Fitting a helical minibinder to shikimate kinase

On the mostly helical surface considered here, leucine, isoleucine and phenylalanine side chains lay among many lysines and a few acids. A binder therefore had to contend with nonpolar and charged groups side by side. The target was shikimate kinase from the Bacteroidota/Chlorobiota group, and the binder was a 69-residue minibinder. All structures and binding outcomes were computed, and none was measured.

Target sequence: MKKFFIVGMPASGKSRLGKYISSMTNLSFIDLDIEIEKKLDIKVKDIFEIKGEKFFRKIETKTLKEIIENKSNFILATGGGTPCFNENMSIINNSGVSIFIDIKREILHERISRNDKRPLLSGAVSLDTKLSDLYKERIEYYKKSKYHVSKDIRDRVLSIINSYTQRENNFTKV

Starting binder: SEEEEAAENAEIIKGLRELEPMALRNLDAEFAEVKRSGGYSDESLARYQRKRRLLIVDYKANAALYAPQ

Here is the predicted structure of the unmutated complex.
Amino acid sequence: MKKFFIVGMPASGKSRLGKYISSMTNLSFIDLDIEIEKKLDIKVKDIFEIKGEKFFRKIETKTLKEIIENKSNFILATGGGTPCFNENMSIINNSGVSIFIDIKREILHERISRNDKRPLLSGAVSLDTKLSDLYKERIEYYKKSKYHVSKDIRDRVLSIINSYTQRENNFTKV
Amino acid sequence: SEEEEAAENAEIIKGLRELEPMALRNLDAEFAEVKRSGGYSDESLARYQRKRRLLIVDYKANAALYAPQ
Repeated sequence: MKKFFIVGMPASGKSRLGKYISSMTNLSFIDLDIEIEKKLDIKVKDIFEIKGEKFFRKIETKTLKEIIENKSNFILATGGGTPCFNENMSIINNSGVSIFIDIKREILHERISRNDKRPLLSGAVSLDTKLSDLYKERIEYYKKSKYHVSKDIRDRVLSIINSYTQRENNFTKV
Repeated sequence: SEEEEAAENAEIIKGLRELEPMALRNLDAEFAEVKRSGGYSDESLARYQRKRRLLIVDYKANAALYAPQ
């Protein structure tokens, strides 16, 4: 049974993509942040505010392991930071197929700007600098993904997934 | 290592025990709002009580996953 993982920057559309792929395949869609919220009955935002990032990352890794151990036949959207902590990319790559959704920074900037509810910032450079710094911090982890997709994302990811279904069917026929 | 994993698990258990009272307070506050807004009924009370019991059970079960064998 196959396990697929979507990683990438915030606003790269991981959850929307995962839902789409699930609708086109037999894979269940899982959102890791939602699973954490279900487990604790507390929003991820509140977990961060009350217990901090270190605790959240421990719960995140344990929840990721629990999903991998107890579930199969899924496509899972990680949080933007998930790959960067606690050997999570190794855990993912040992259990299934990782796919990095590499969206151009300009597109991420546009998407975040449309949905930004933060107080007024002095200058647009602040957001661009934040995205650049975050990308620099995280790209080495995202690049550990088995596949990297930057164009025709829905079609390319669906093609990758279907190639594993085809392999499984051929192996069974033998 | 086993020692590092055990220490990590102990921290998770401690954190879960610290979060449980907040999750319960949030649930109690939600029901208080239901009462204040005129939504109190035998059905809404029963639903709240069931959710509260399950939340306590769920936190205990989650902590047990990380306890030493």

At the start, the binder's first helix lay against target Ile42, Ile50, Phe55 and nearby lysines, while its second ran along target Lys39, Leu40 and Asp41. Each step was made on the best design so far and compared with it.

The first step changed binder Ile12 to Thr and Lys51 to Arg. The isoleucine, in the first helix, had rested on target Lys58 and Lys62, and the lysine, in the second, had grazed target Asp41. The double mutation was predicted to boost affinity greatly and was kept. Thr12 lay against target Phe55 and Lys58, and Arg51 formed a salt bridge with target Asp41, as its broad guanidinium group is suited to do. Either replacement could have supplied the gain.

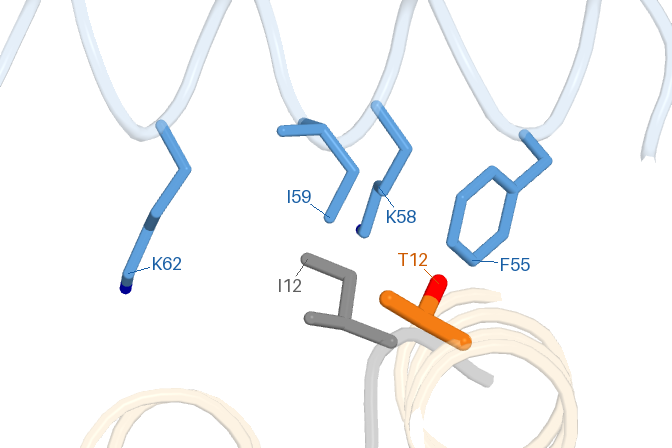
Binder Ile12 to Thr, with the old side chain gray, the new one orange, and target Phe55, Lys58, Ile59 and Lys62 blue. The close-ups each come from a single predicted structure, whose polar contacts are dashed; only those that persist from model to model count as bonds in the text.

Next came binder Gly15 to Leu and Tyr59 to Phe. The glycine had lightly touched target Lys51 and Phe55, while the tyrosine had leaned on target Leu40 and hydrogen-bonded to its backbone. With both replacements present, the binder's hold was expected to loosen sharply, and they were dropped. No reliable bound arrangement emerged. Leucine may have crowded the interface, and phenylalanine lacked the hydroxyl for that hydrogen bond.

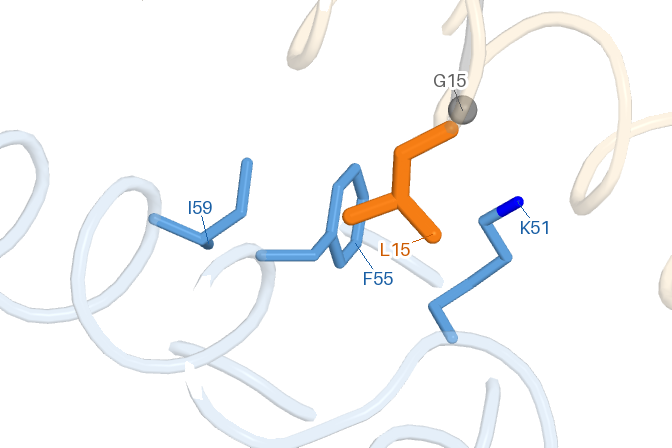
Binder Gly15 to Leu, laid onto the earlier design's pose, with target Lys51, Phe55 and Ile59.

Binder Tyr59 to Gln was then paired with Leu65 to Glu. The tyrosine had engaged target Leu40, and the leucine had rested on target Lys62. The pair appeared detrimental to predicted binding and was set aside. Gln59 made no lasting contact. Glu65 kept a backbone hydrogen bond to target Lys62 and gained a salt bridge with target Lys39, but sat close to target Glu66. Repulsion there, or the missing ring, may have outweighed the new bridge.

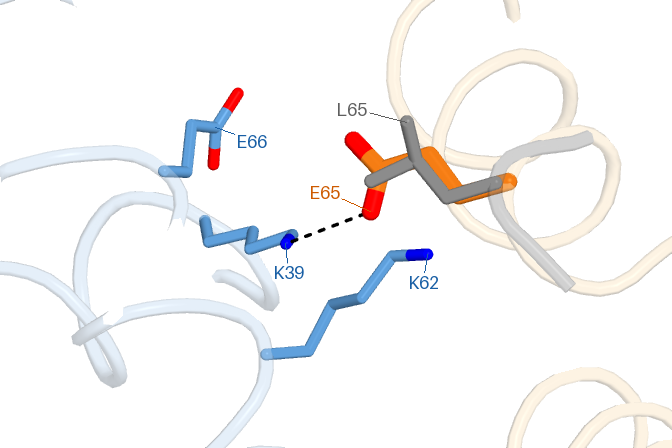
Binder Leu65 to Glu, with target Lys39, Lys62 and Glu66.

The fourth step changed binder Ala23 to Lys and Asn62 to Leu. The alanine had sat against target Ile42, and the asparagine had brushed target Lys39 and Leu40. These mutations severely compromised computed affinity and were discarded. The binder could not be placed with confidence, so no contacts explained the loss.

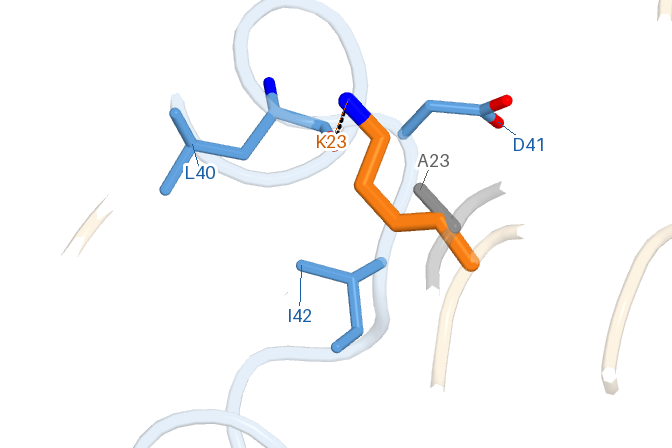
Binder Ala23 to Lys, with target Leu40, Asp41 and Ile42.

Binder Leu16 to Gly and Tyr66 to Ile followed. The leucine had covered target Phe55 and Ile59, and the tyrosine had lain across target Lys58, Ile59 and Lys62. With this pair in place, the modelled hold loosened greatly, and neither was kept. Again no dependable complex emerged. Both replacements removed nonpolar surface, and glycine may also have destabilized the first helix.

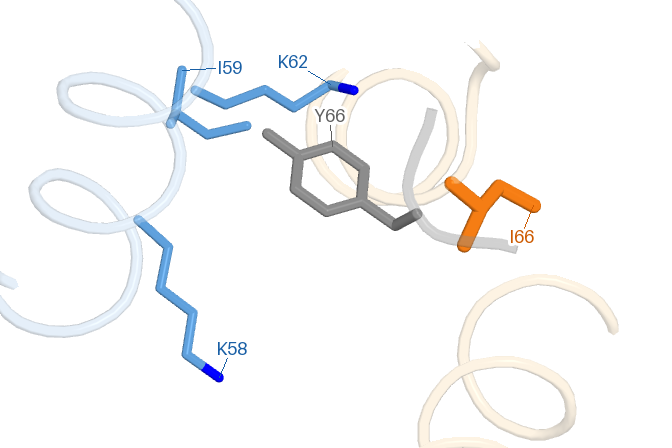
Binder Tyr66 to Ile, with target Lys58, Ile59 and Lys62.

The sixth step changed only binder Met22 to Ile, where methionine had touched target Ile50. The replacement appeared beneficial to predicted binding and was carried forward. Ile22 met the same partner, and binder Asn62 settled against target Lys39. A stiffer, branched side chain perhaps gave up less freedom in making the same nonpolar contact.

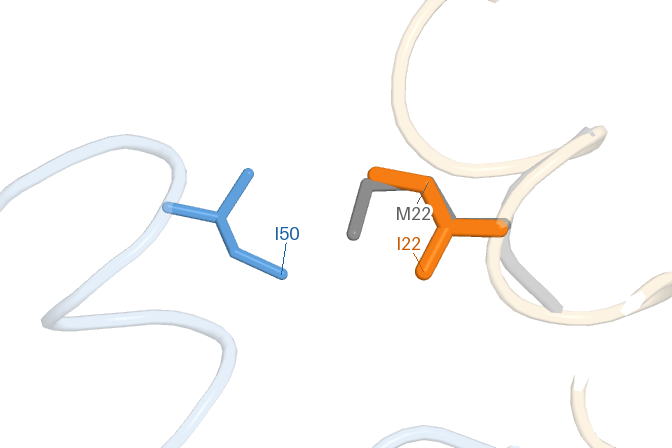
Binder Met22 to Ile, with target Ile50.

Then came binder Asp58 to Asn and Tyr66 to Phe. The aspartate had scarcely reached target Lys39, while the tyrosine had spanned target Lys58, Ile59 and Lys62. The mutations boosted predicted affinity, and both were retained. Phe66 kept the tyrosine's partners, suggesting that the ring sufficed without its hydroxyl, and Asn58 only skimmed target Lys38 and Lys39. The contacts did not explain the gain.

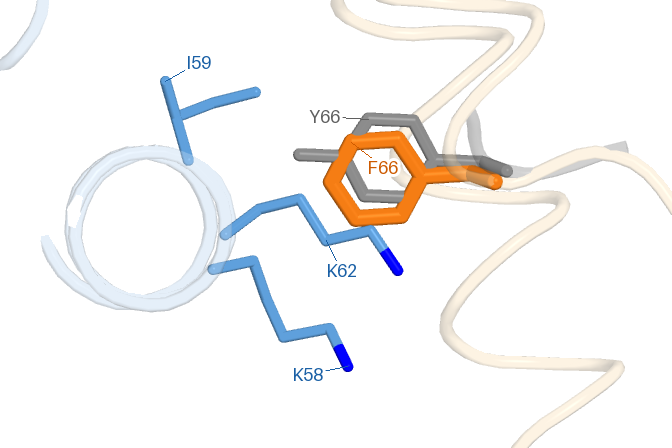
Binder Tyr66 to Phe, with target Lys58, Ile59 and Lys62.

The eighth step changed binder Asn62 to Phe, at a position in marginal contact with target Lys39 and Leu40. Provided phenylalanine was present, the hold was predicted to tighten, and this became the best design so far. The ring reached target Lys39, Leu40, Ile59 and Lys62, and binder Asn58 gained a hydrogen bond to the backbone of target Lys39. The ring probably filled space between the aliphatic residues and the hydrocarbon stems of the lysines.

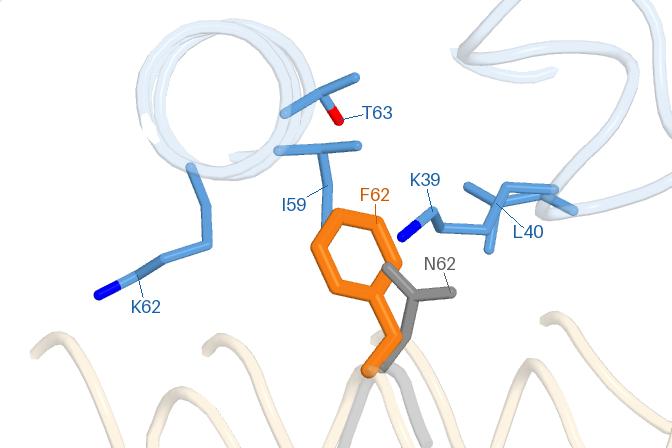
Binder Asn62 to Phe, with target Lys39, Leu40, Ile59, Lys62 and Thr63.

Binder Leu19 to His altered a residue that had nestled among target Ile42, Ile50 and Phe55. It appeared highly detrimental to modelled binding and was rejected. No trustworthy pose was obtained, but a polar imidazole was probably a poor substitute for leucine in so nonpolar a patch.

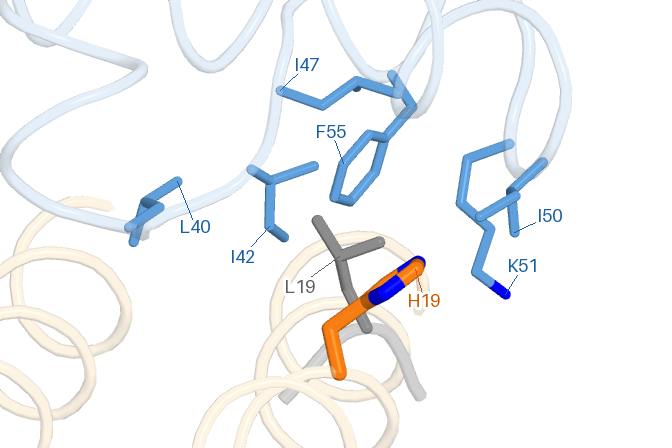
Binder Leu19 to His, with target Leu40, Ile42, Ile47, Ile50, Lys51 and Phe55.

The tenth step combined binder Ala23 to Arg with Arg51 to Lys. By now the alanine only grazed target Leu40 and Asp41, while Arg51 held the salt bridge to that aspartate. The mutations compromised predicted affinity and were not kept. Arg23 took over the bridge, hydrogen-bonded to the aspartate's backbone and touched target Ile42, whereas binder Lys51 found no steady partner. Binder Leu19 lost target Phe55, and binder Ile22 lost target Ile50, so the relocated bridge may have come at the expense of packing.

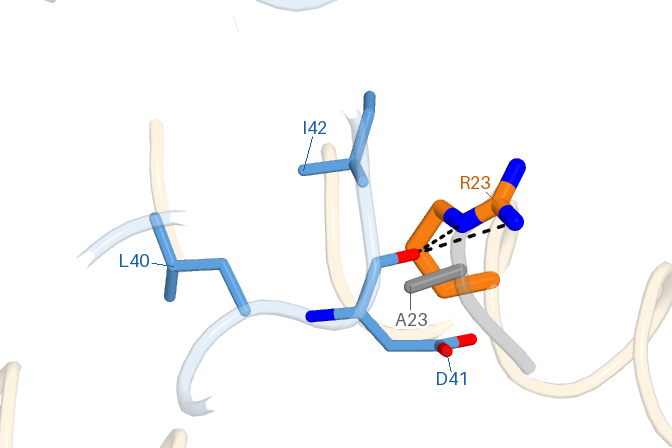
Binder Ala23 to Arg, with target Leu40, Asp41 and Ile42.

Binder Leu27 to Phe was next joined with Tyr59 to Glu. The leucine had just reached target Asp41, and the tyrosine had held target Leu40 through packing and a hydrogen bond. With both present, the computed hold loosened markedly, and the pair was dropped. Phe27 rested on target Asp41, Glu59 had no stable contact, and the binder shifted, breaking the salt bridge from its Glu8 to target Lys58. Loss of the tyrosine plausibly contributed, though the added bulk at binder position 27 could have too.

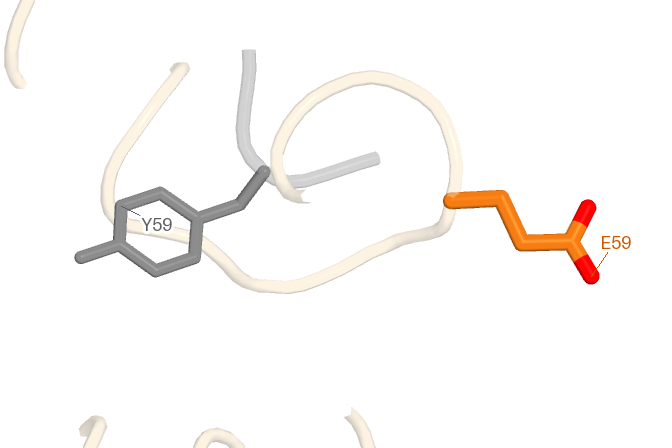
Binder Tyr59 to Glu, with the old binder laid onto the new pose and no target residue near enough to draw.

The twelfth step changed binder Tyr59 to Phe and Phe62 to Asn. Both rings had touched target Leu40, and Phe62 had also met target Lys39, Ile59 and Lys62. The combination appeared strongly detrimental to predicted binding and was discarded. Phe59 still lay on target Leu40 but made no hydrogen bond, and Asn62 hardly reached target Lys39. Undoing the earlier gain at binder position 62 probably explained part of the loss, and the missing hydroxyl may have added to it.

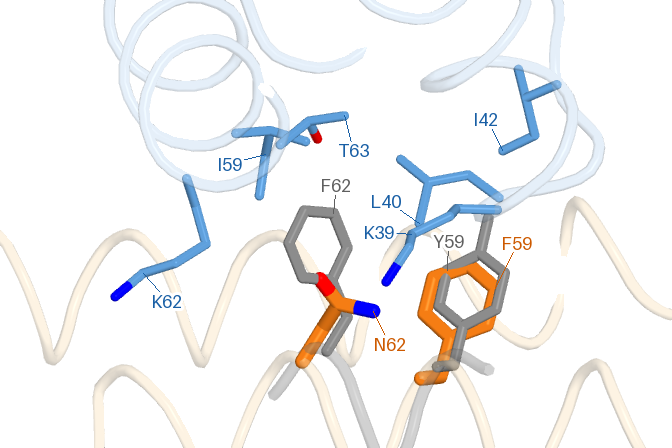
Binder Phe62 to Asn and Tyr59 to Phe, with target Lys39, Leu40, Ile42, Ile59, Lys62 and Thr63.

Binder Thr12 to Val came with Leu54 to Arg. The threonine had touched target Phe55, and the leucine had had no consistent partner. The mutations left predicted affinity about the same and were not adopted. Val12 met target Phe55 and Lys58, while Arg54 remained unengaged. Valine's similarity to threonine in shape probably made that exchange easy to accommodate.

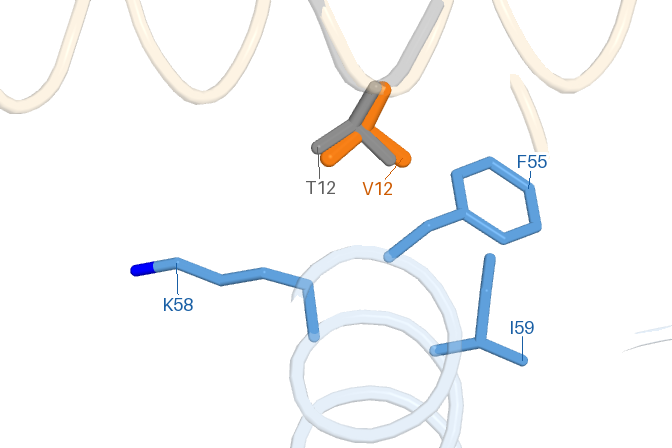
Binder Thr12 to Val, with target Phe55, Lys58 and Ile59.

The fourteenth step changed binder Ala23 to Ser and Phe66 to Glu. The alanine had brushed target Leu40 and Asp41, and the ring had covered target Lys58, Ile59 and Lys62. With these replacements, the hold was expected to loosen greatly, and both were rejected. Ser23 hydrogen-bonded to the backbone of target Leu40, binder Tyr59 lost its own bond there, and binder Glu66 made no persistent contact. Either the displaced bond or the lost ring could have been responsible.

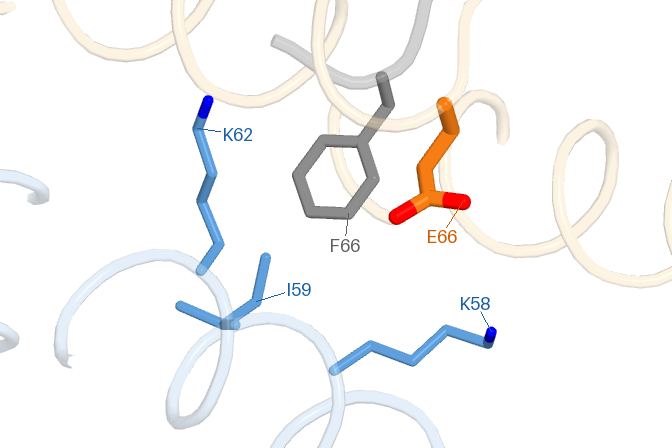
Binder Phe66 to Glu, with target Lys58, Ile59 and Lys62.

Binder Phe66 to Glu was then made alone, replacing the same ring over target Lys58, Ile59 and Lys62. It appeared severely detrimental to computed binding by itself and was not kept. The glutamate lay against target Lys62 and formed a salt bridge with it, but an exposed ion pair apparently could not repay the lost nonpolar packing.

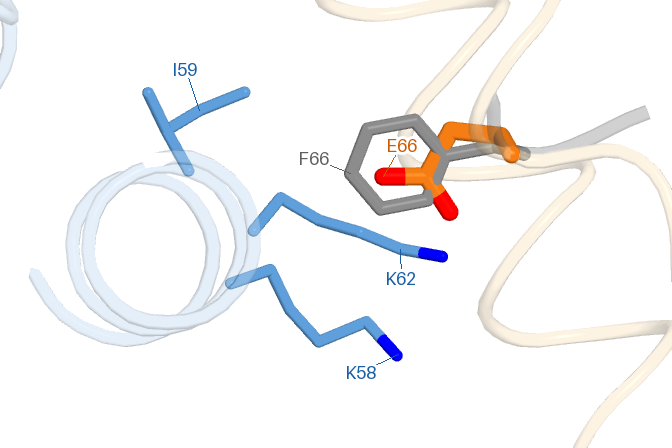
Binder Phe66 to Glu as a single replacement, with target Lys58, Ile59 and Lys62.

The best design overall was that of the eighth step, predicted to bind far better than the start and with a confidently modelled interface. It carried Ile12 to Thr, Met22 to Ile, Lys51 to Arg, Asp58 to Asn, Asn62 to Phe and Tyr66 to Phe.

Final binder: SEEEEAAENAETIKGLRELEPIALRNLDAEFAEVKRSGGYSDESLARYQRRRRLLIVNYKAFAALFAPQ

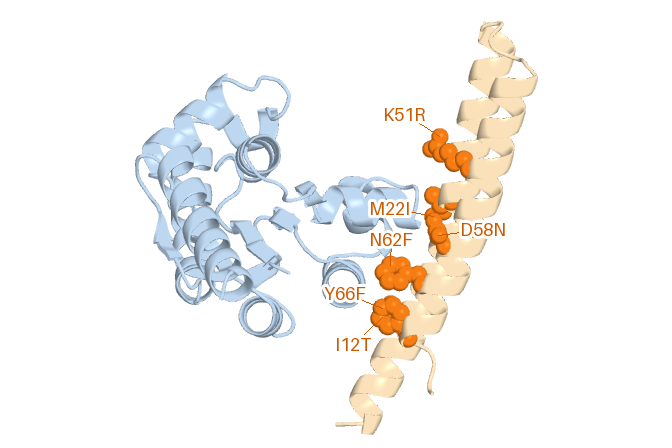
The whole final complex, with the target pale blue, the binder pale orange and side chains that differ from the start as orange spheres.

The predictions favored a binder that covered this site's nonpolar surface, lysine stems included. On the first helix, aliphatic Leu16, Leu19 and Ile22 together met target Leu40, Ile42, Ile50, Phe55 and Ile59, and either threonine or valine appeared to serve at binder position 12. On the second, phenylalanines at positions 62 and 66 covered target Ile59 and the surrounding lysines. Tyrosine was favored at binder position 59, where it bonded to the backbone of target Leu40, although it was never replaced alone. Salt bridges ran from binder Glu8, Glu18 and Arg51 to target Lys58, Lys51 and Asp41, respectively, with their separate worth untested. The clearest things to avoid were histidine at binder position 19 and glutamate at 66, even when the latter gained a salt bridge. Paired replacements argued more tentatively against enlarging binder Gly15 or Ala23, or stripping the side chain from binder Leu16.